The starting design was a 79-residue minibinder that laid three strands against a helix of its target, a NIPSNAP family protein from a Chloroflexota bacterium. All structures and binding outcomes described here were computed from modelled interfaces rather than measured.

Target sequence: MIYEMRVYICAPGRIAALHNRFRTTTTRKFREHGVKVIGYWTDKYGESNRLTYIVQWKDEAERTAKWGAFGSDPEWLAARAASEAPENGGPIVANVINTLMTPTDYSELQ

Starting design: SDDDEELEKEVEKRLRKMLREVKRAFKKNPKSFEKMQLLTMFKHNGKNWVLVLFVKYNPKTDKFKFEVVFMEYDPNKPY

Folding the sequences together gives this model.
């Protein structure tokens, strides 16, 4: 398996809107498109404006296909647009850090 | 720049089409019209764009509210 760590860095004051979008839309769309998330985390110590989650992929081909399908899903794009509309507070995410990872031989997840 | 002008023209064209769709939908059933959401996606110079029009109608004031969101998206780097 390969794993993708995604760190969302929110604009000031916008982390709650990101959580709301994940609760109401993003996690459902992940399930619909077969995007398997290991977990979602916020910093206990560190930065207050970050969301971290890890996706499990069989290989890069699965990653490319499923990200392509999710990332171009009109329902999800509409939800992203709504969450970032000027009336709803504007842009939420300042940056997303992607790290594509392979497990070490001592990891329980392989 | 010339690319920015071409992109603006494409956006205007798509917005005009969306506004015509809103007019038709409202005219068809004005008593039940409350809100409408229209979305179009297109490529321009190798980039993917999404344009969304949010429409709300208040029958008590006979007023529409429009909100337009125009954003780039990358299917391979979802946000």

Binder L39 and M41 on the first strand, V52 and F54 on the second, and V69 and M71 on the third covered a largely nonpolar stretch of the target from S72 to A85. Binder E67 met target E87 at one edge. In the binder's C-terminal loop, Y73 rested on target S72 and L77, while the last residues extended to target R6 and Y8. This design served as the first lead.

## Design 1: Y73->W

The binder bearing Y73->W was predicted to fall far short of the starting design. Tyrosine had fitted against target S72 and L77, whereas the tryptophan variant could not be placed reliably on the target. The larger ring may have been too bulky for this site.

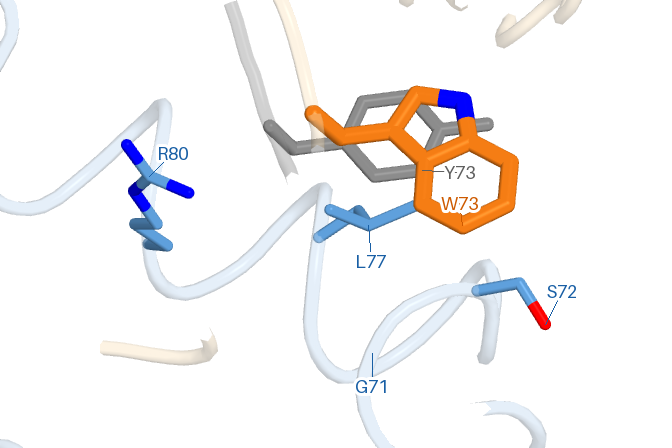
Binder replacement Y73->W near target G71, S72, L77 and R80, with the old side chain in gray, the new one in orange and target residues in blue. Here and below, any dashes link polar atoms that lie close in one sampled model; a bond that most other predictions lack is treated as absent in the text.

## Design 2: Y73->T

Predicted affinity for the Y73->T variant went down. Threonine only grazed target G71, L77 and R80, and binder L39 and M41 both lost contact with target P74. The short side chain probably could not fill the space that the ring had occupied.

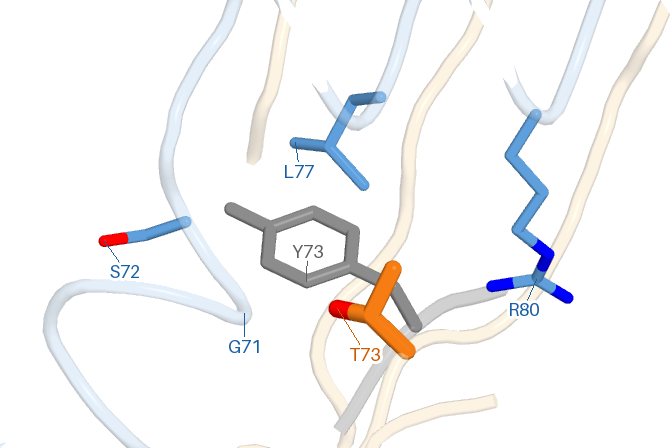
Y73->T beside target G71, S72, L77 and R80.

## Design 3: K77->N

Set against the current lead, the K77->N variant showed superior predicted binding. The loop lysine had hardly engaged target R6, but asparagine hydrogen-bonded to it, and the backbone of binder N76 gained a hydrogen bond to target R63. A neutral amide plausibly suited the arginine better than another positive charge did. The replacement was carried forward.

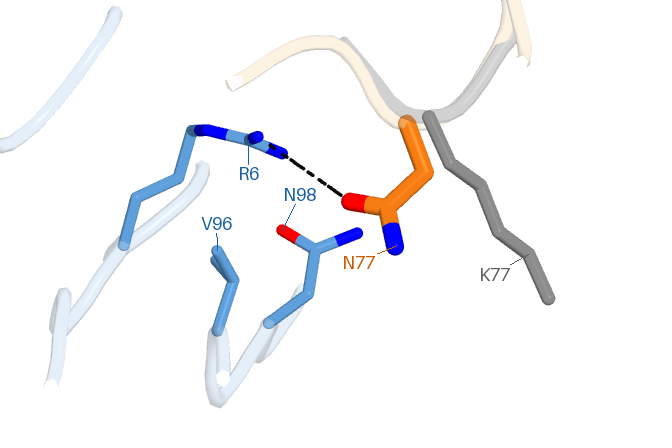
K77->N with target R6, V96 and N98.

## Design 4: Y73->K

In silico, Y73->K sharply lowered affinity for the target. Lysine still lay against target L77 and formed hydrogen bonds to S72 and, through its backbone, R80. However, the binder shifted and lost the salt bridge from its K56 to target E87. The new polar contacts apparently did not compensate for removing the ring.

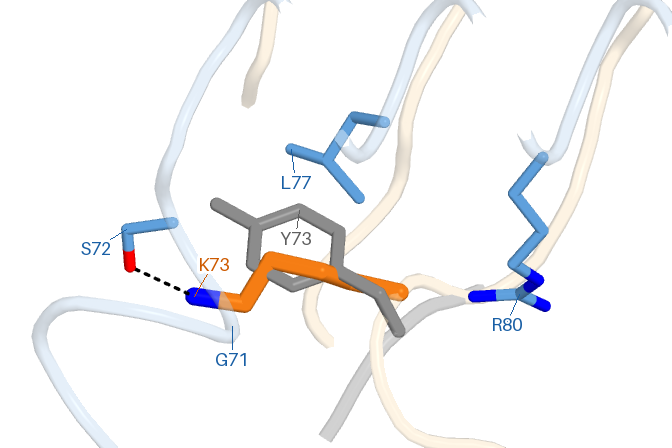
Y73->K among target G71, S72, L77 and R80.

## Design 5: N77->R

The binder with N77->R was expected to bind less avidly than the current lead. Arginine found no stable partner, and the hydrogen bond to target R6 disappeared along with neighbouring backbone bonds to target R63 and Y8. As with the original lysine, a long cationic side chain seemed poorly matched to R6.

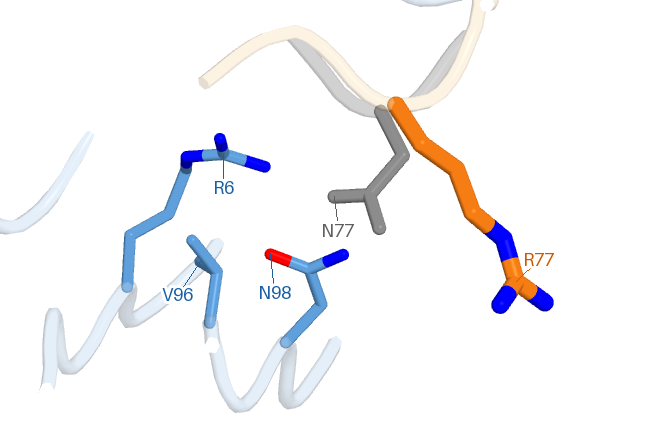
N77->R near target R6, V96 and N98.

## Design 6: L39->N

Following L39->N, the modelled complex showed severely impaired binding. Leucine on the first strand had covered target P74 and A78, and with asparagine no dependable binding arrangement emerged. Burying a polar amide against these nonpolar residues would probably cost hydration with little in return.

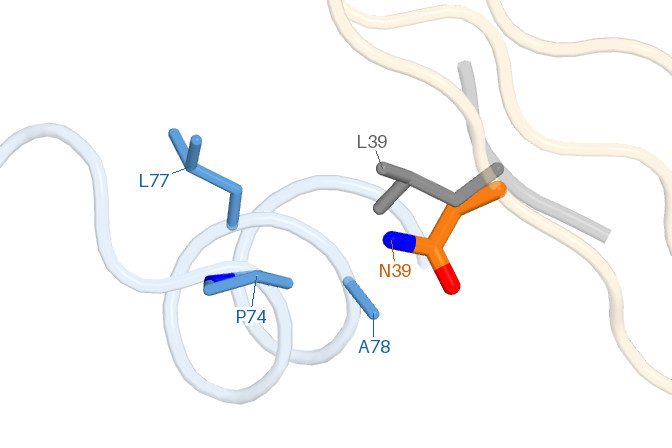
L39->N facing target P74, L77 and A78.

## Design 7: N76->R

The binder bearing N76->R performed about like the current lead in the predictions and was not retained. The backbone hydrogen bond from this loop position to target R63 gave way to glancing contact with R63 and W67, and binder P78 lost its backbone bond to target Y8. The contacts did not explain why these losses were tolerated.

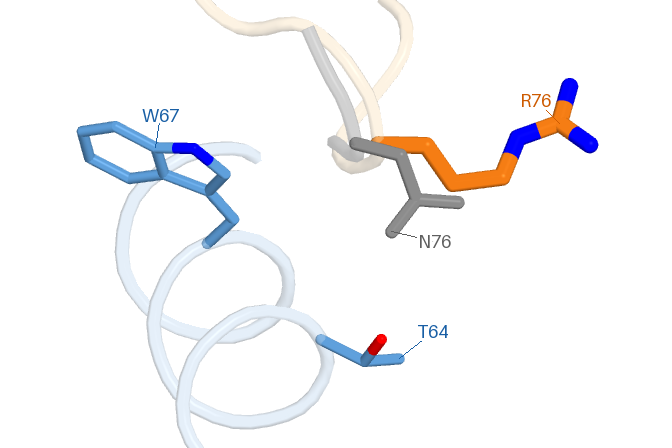
N76->R alongside target T64 and W67.

## Design 8: Y73->G

Predicted affinity for the Y73->G variant dropped steeply. Glycine gave up the packing against target S72 and L77 and merely brushed R80. Binder L39, M41 and P75 also lost contacts, suggesting that tyrosine helped seat both the first strand and the loop.

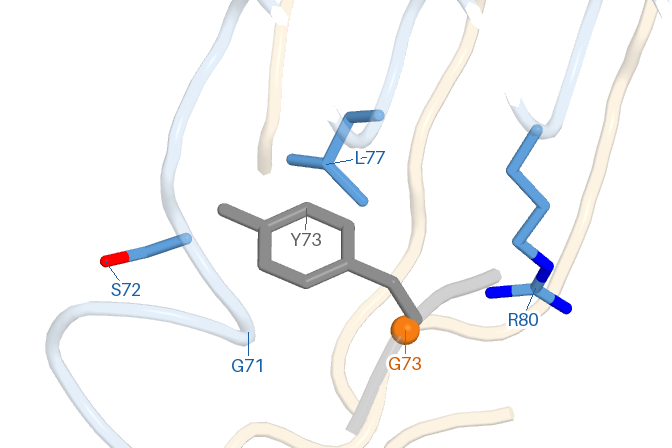
Y73->G with target G71, S72, L77 and R80.

## Design 9: M71->R

Compared with the current lead, the M71->R variant was markedly inferior in computed binding. Methionine on the third strand had spanned target L77, R80 and A81, whereas the arginine variant yielded no trustworthy complex. A positive charge was probably unwelcome on a nonpolar patch adjoining R80.

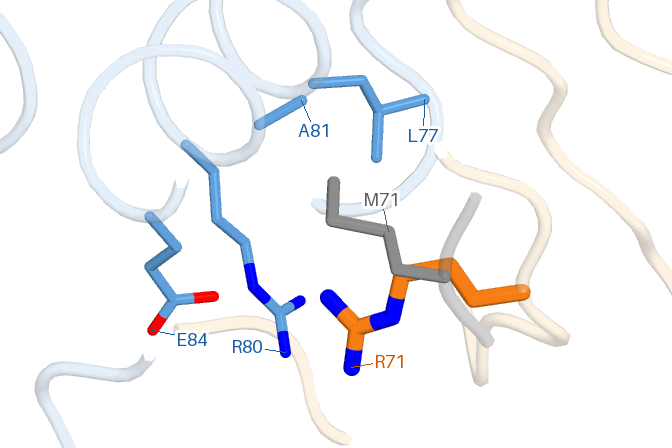
M71->R opposite target L77, R80, A81 and E84.

## Design 10: Y73->M

In silico, Y73->M reduced affinity for the target. Methionine preserved contact with target S72 and L77 and also reached G71, but binder M41 came away from target P74 and binder P78 lost its backbone bond to target Y8. A flexible hydrophobic chain appeared to be only a partial substitute for the flat ring.

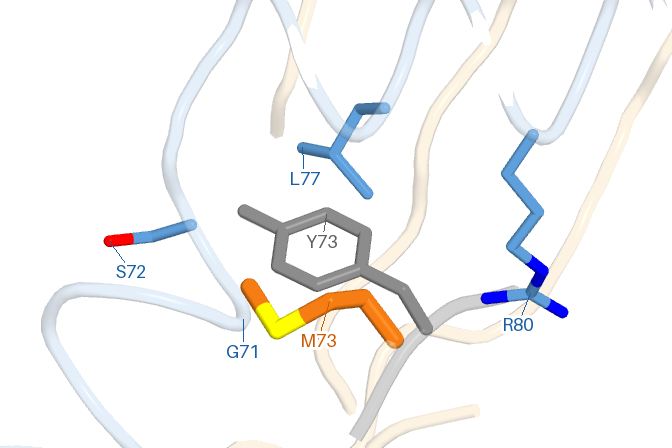
Y73->M next to target G71, S72, L77 and R80.

## Design 11: M41->Q and V50->P

The binder with M41->Q and V50->P was expected to bind far less avidly than the current lead. M41 had rested on target S72, P74 and L77, while V50 had only skimmed L77, and the variant could not be positioned with confidence. Proline lacks a backbone amide hydrogen and may have disrupted the second strand, although this design did not separate the two effects.

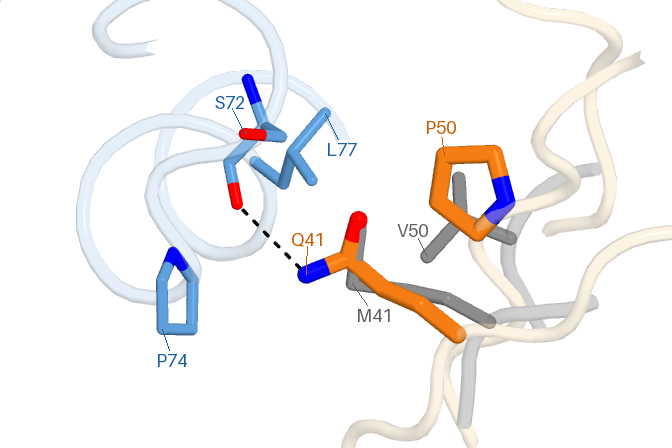
M41->Q and V50->P near target S72, P74 and L77.

## Design 12: E67->S

Following E67->S, predicted binding was essentially unchanged, and the current lead was kept. Glutamate on the third strand had hydrogen-bonded to the backbone of target E87 despite their like charges. Serine also bonded to E87, but the salt bridges from binder K56 and K65 to that residue were lost, perhaps cancelling any relief from repulsion.

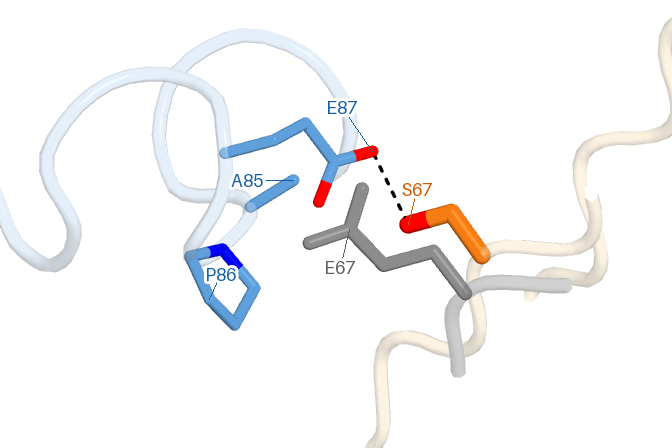
E67->S beside target A85, P86 and E87.

## Design 13: Y79->R

The binder bearing Y79->R was predicted to outperform the current lead. The terminal tyrosine had lain against target Y8, R80, V93 and V96, whereas arginine retained only the backbone hydrogen bond to target R21. The contacts therefore did not account for the gain. Y79->R was carried forward with K77->N.

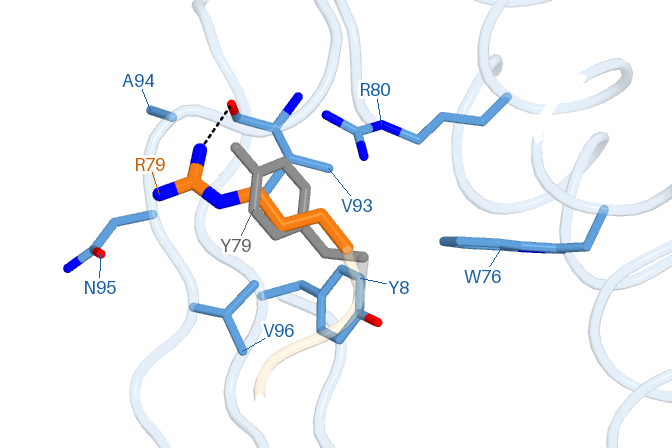
Y79->R amid target residues including Y8, R80, V93 and V96.

## Design 14: Q37->N and F54->Y

Predicted affinity for the variant with Q37->N and F54->Y fell substantially. On the first strand, asparagine lost glutamine's faint contact with target A78. On the second, phenylalanine had covered target A81 and A82, while tyrosine kept A82 and hydrogen-bonded to the backbone of A78 and A82. Binder V52 left target A81, and binder K56 and E67 lost bonds to target E87. Accommodating the hydroxyl may have disturbed the packing, but neither replacement was tested alone.

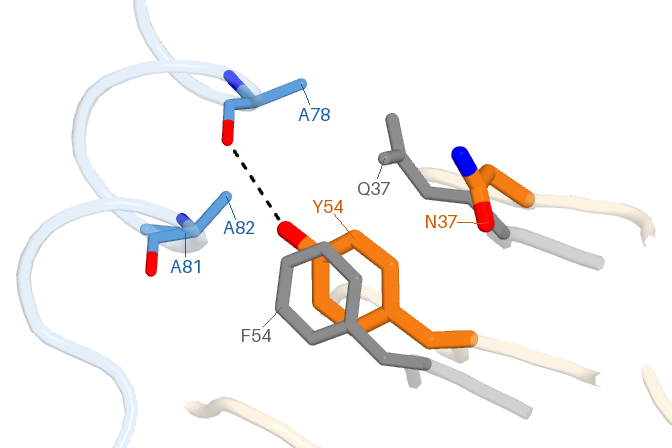
Q37->N and F54->Y with target A78, A81 and A82.

## Design 15: M41->Q and N76->L

Set against the current lead, the variant with M41->Q and N76->L showed superior computed binding. Glutamine gave up methionine's contact with target P74 but stayed on L77 and hydrogen-bonded to the backbone of S72. Leucine kept the loop's backbone bond to target R63 and added packing against T64. Either replacement could have supplied the gain, and both were carried forward. The result also pointed to proline as the likelier cause of the loss in design 11.

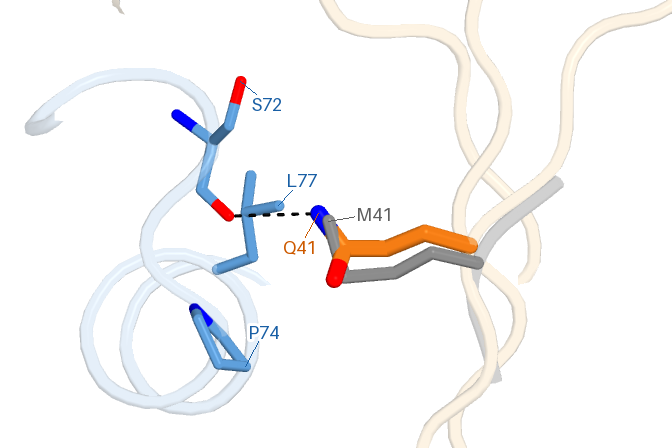
M41->Q alongside target S72, P74 and L77.

## Design 16: V69->Y

In silico, V69->Y greatly weakened affinity for the target. Valine on the third strand had sat against target A81 and A85, but tyrosine kept only A81, and binder K56 and E67 lost their bonds to target E87. The small alanines probably allowed a close approach that the bulky ring obstructed.

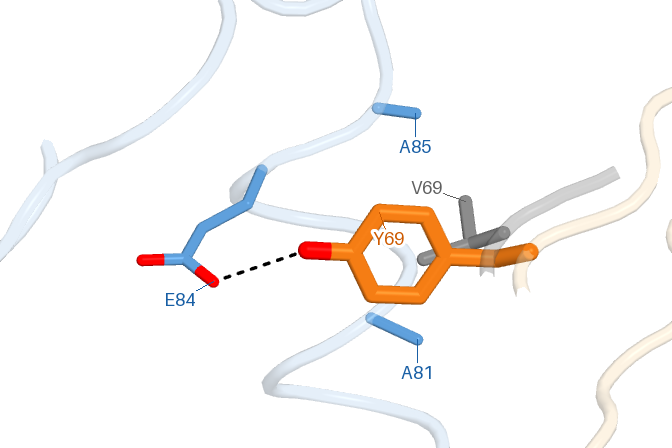
V69->Y facing target A81, E84 and A85.

## Design 17: E67->R

The binder with E67->R was expected to bind less avidly than the current lead. Arginine formed a salt bridge with target E87, but glutamate's hydrogen bond to the E87 backbone vanished, as did the bridges from binder K56 and K65. The new positive charge may have competed with these lysines for the same partner.

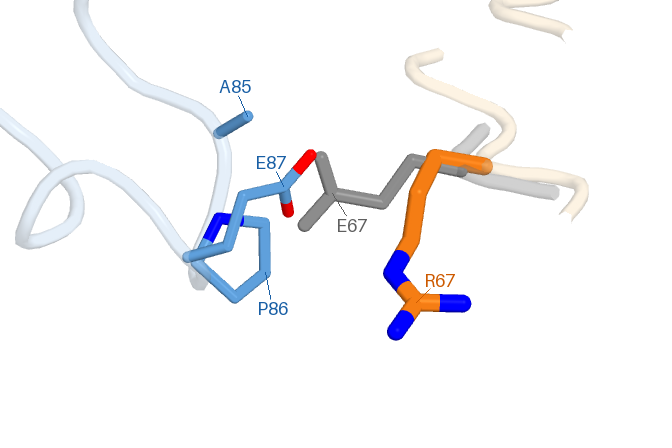
E67->R near target A85, P86 and E87.

## Design 18: Q37->V

Following Q37->V, the modelled complex showed about the same binding, and the replacement was not retained. Glutamine had scarcely reached target A78 and valine made no persistent contact, consistent with a position at the margin of the interface.

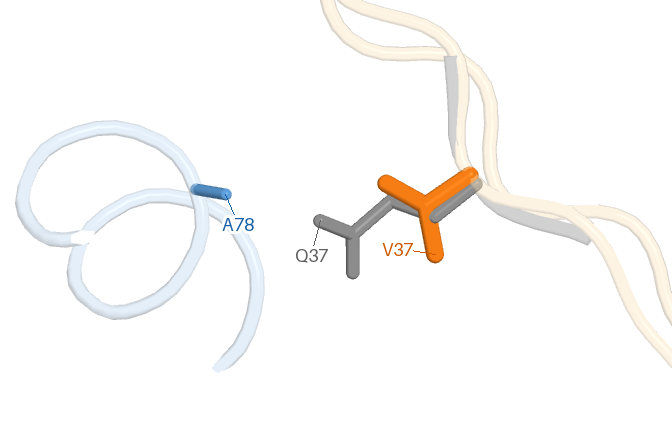
Q37->V with target A78.

## The final design

The best binder overall was design 15, which combined M41->Q, N76->L, K77->N and Y79->R. Its interface was modelled with confidence, and its predicted binding was far better than that of the starting design.

Final sequence: SDDDEELEKEVEKRLRKMLREVKRAFKKNPKSFEKMQLLTQFKHNGKNWVLVLFVKYNPKTDKFKFEVVFMEYDPLNPR

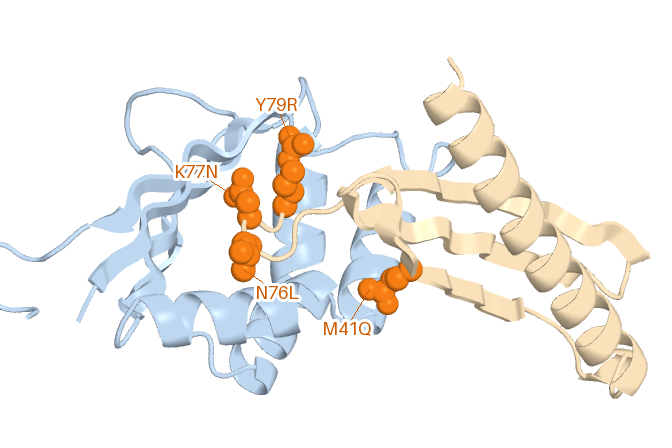
The final complex, with the target in pale blue, the binder in pale orange and side chains that differ from the start as orange spheres.

## What the target wants from a binder

The predictions favored a close-fitting nonpolar face, formed by binder L39, V52, F54, V69 and M71, over target P74, L77, A78, A81, A82 and A85. An amide at binder position 39, a positive charge at 71 and a large ring at 69 were each strongly disfavored, as were the paired replacements that included proline at 50 or tyrosine at 54. At position 73, tyrosine surpassed every alternative tried, with threonine and methionine costing less than tryptophan, lysine or glycine.

Around this core, the predictions favored neutral hydrogen-bonding groups: asparagine rather than lysine or arginine at binder position 77, facing target R6, and glutamine at 41, facing target S72, at least when paired with leucine at 76. Arginine was preferred to tyrosine at the binder's C-terminus, for unclear reasons. Near target E87, the models supported keeping binder K56 and K65, with glutamate or serine at position 67 rather than arginine. Across the interface, a new hydrogen bond or salt bridge tended to bring no predicted benefit when it displaced established contacts nearby.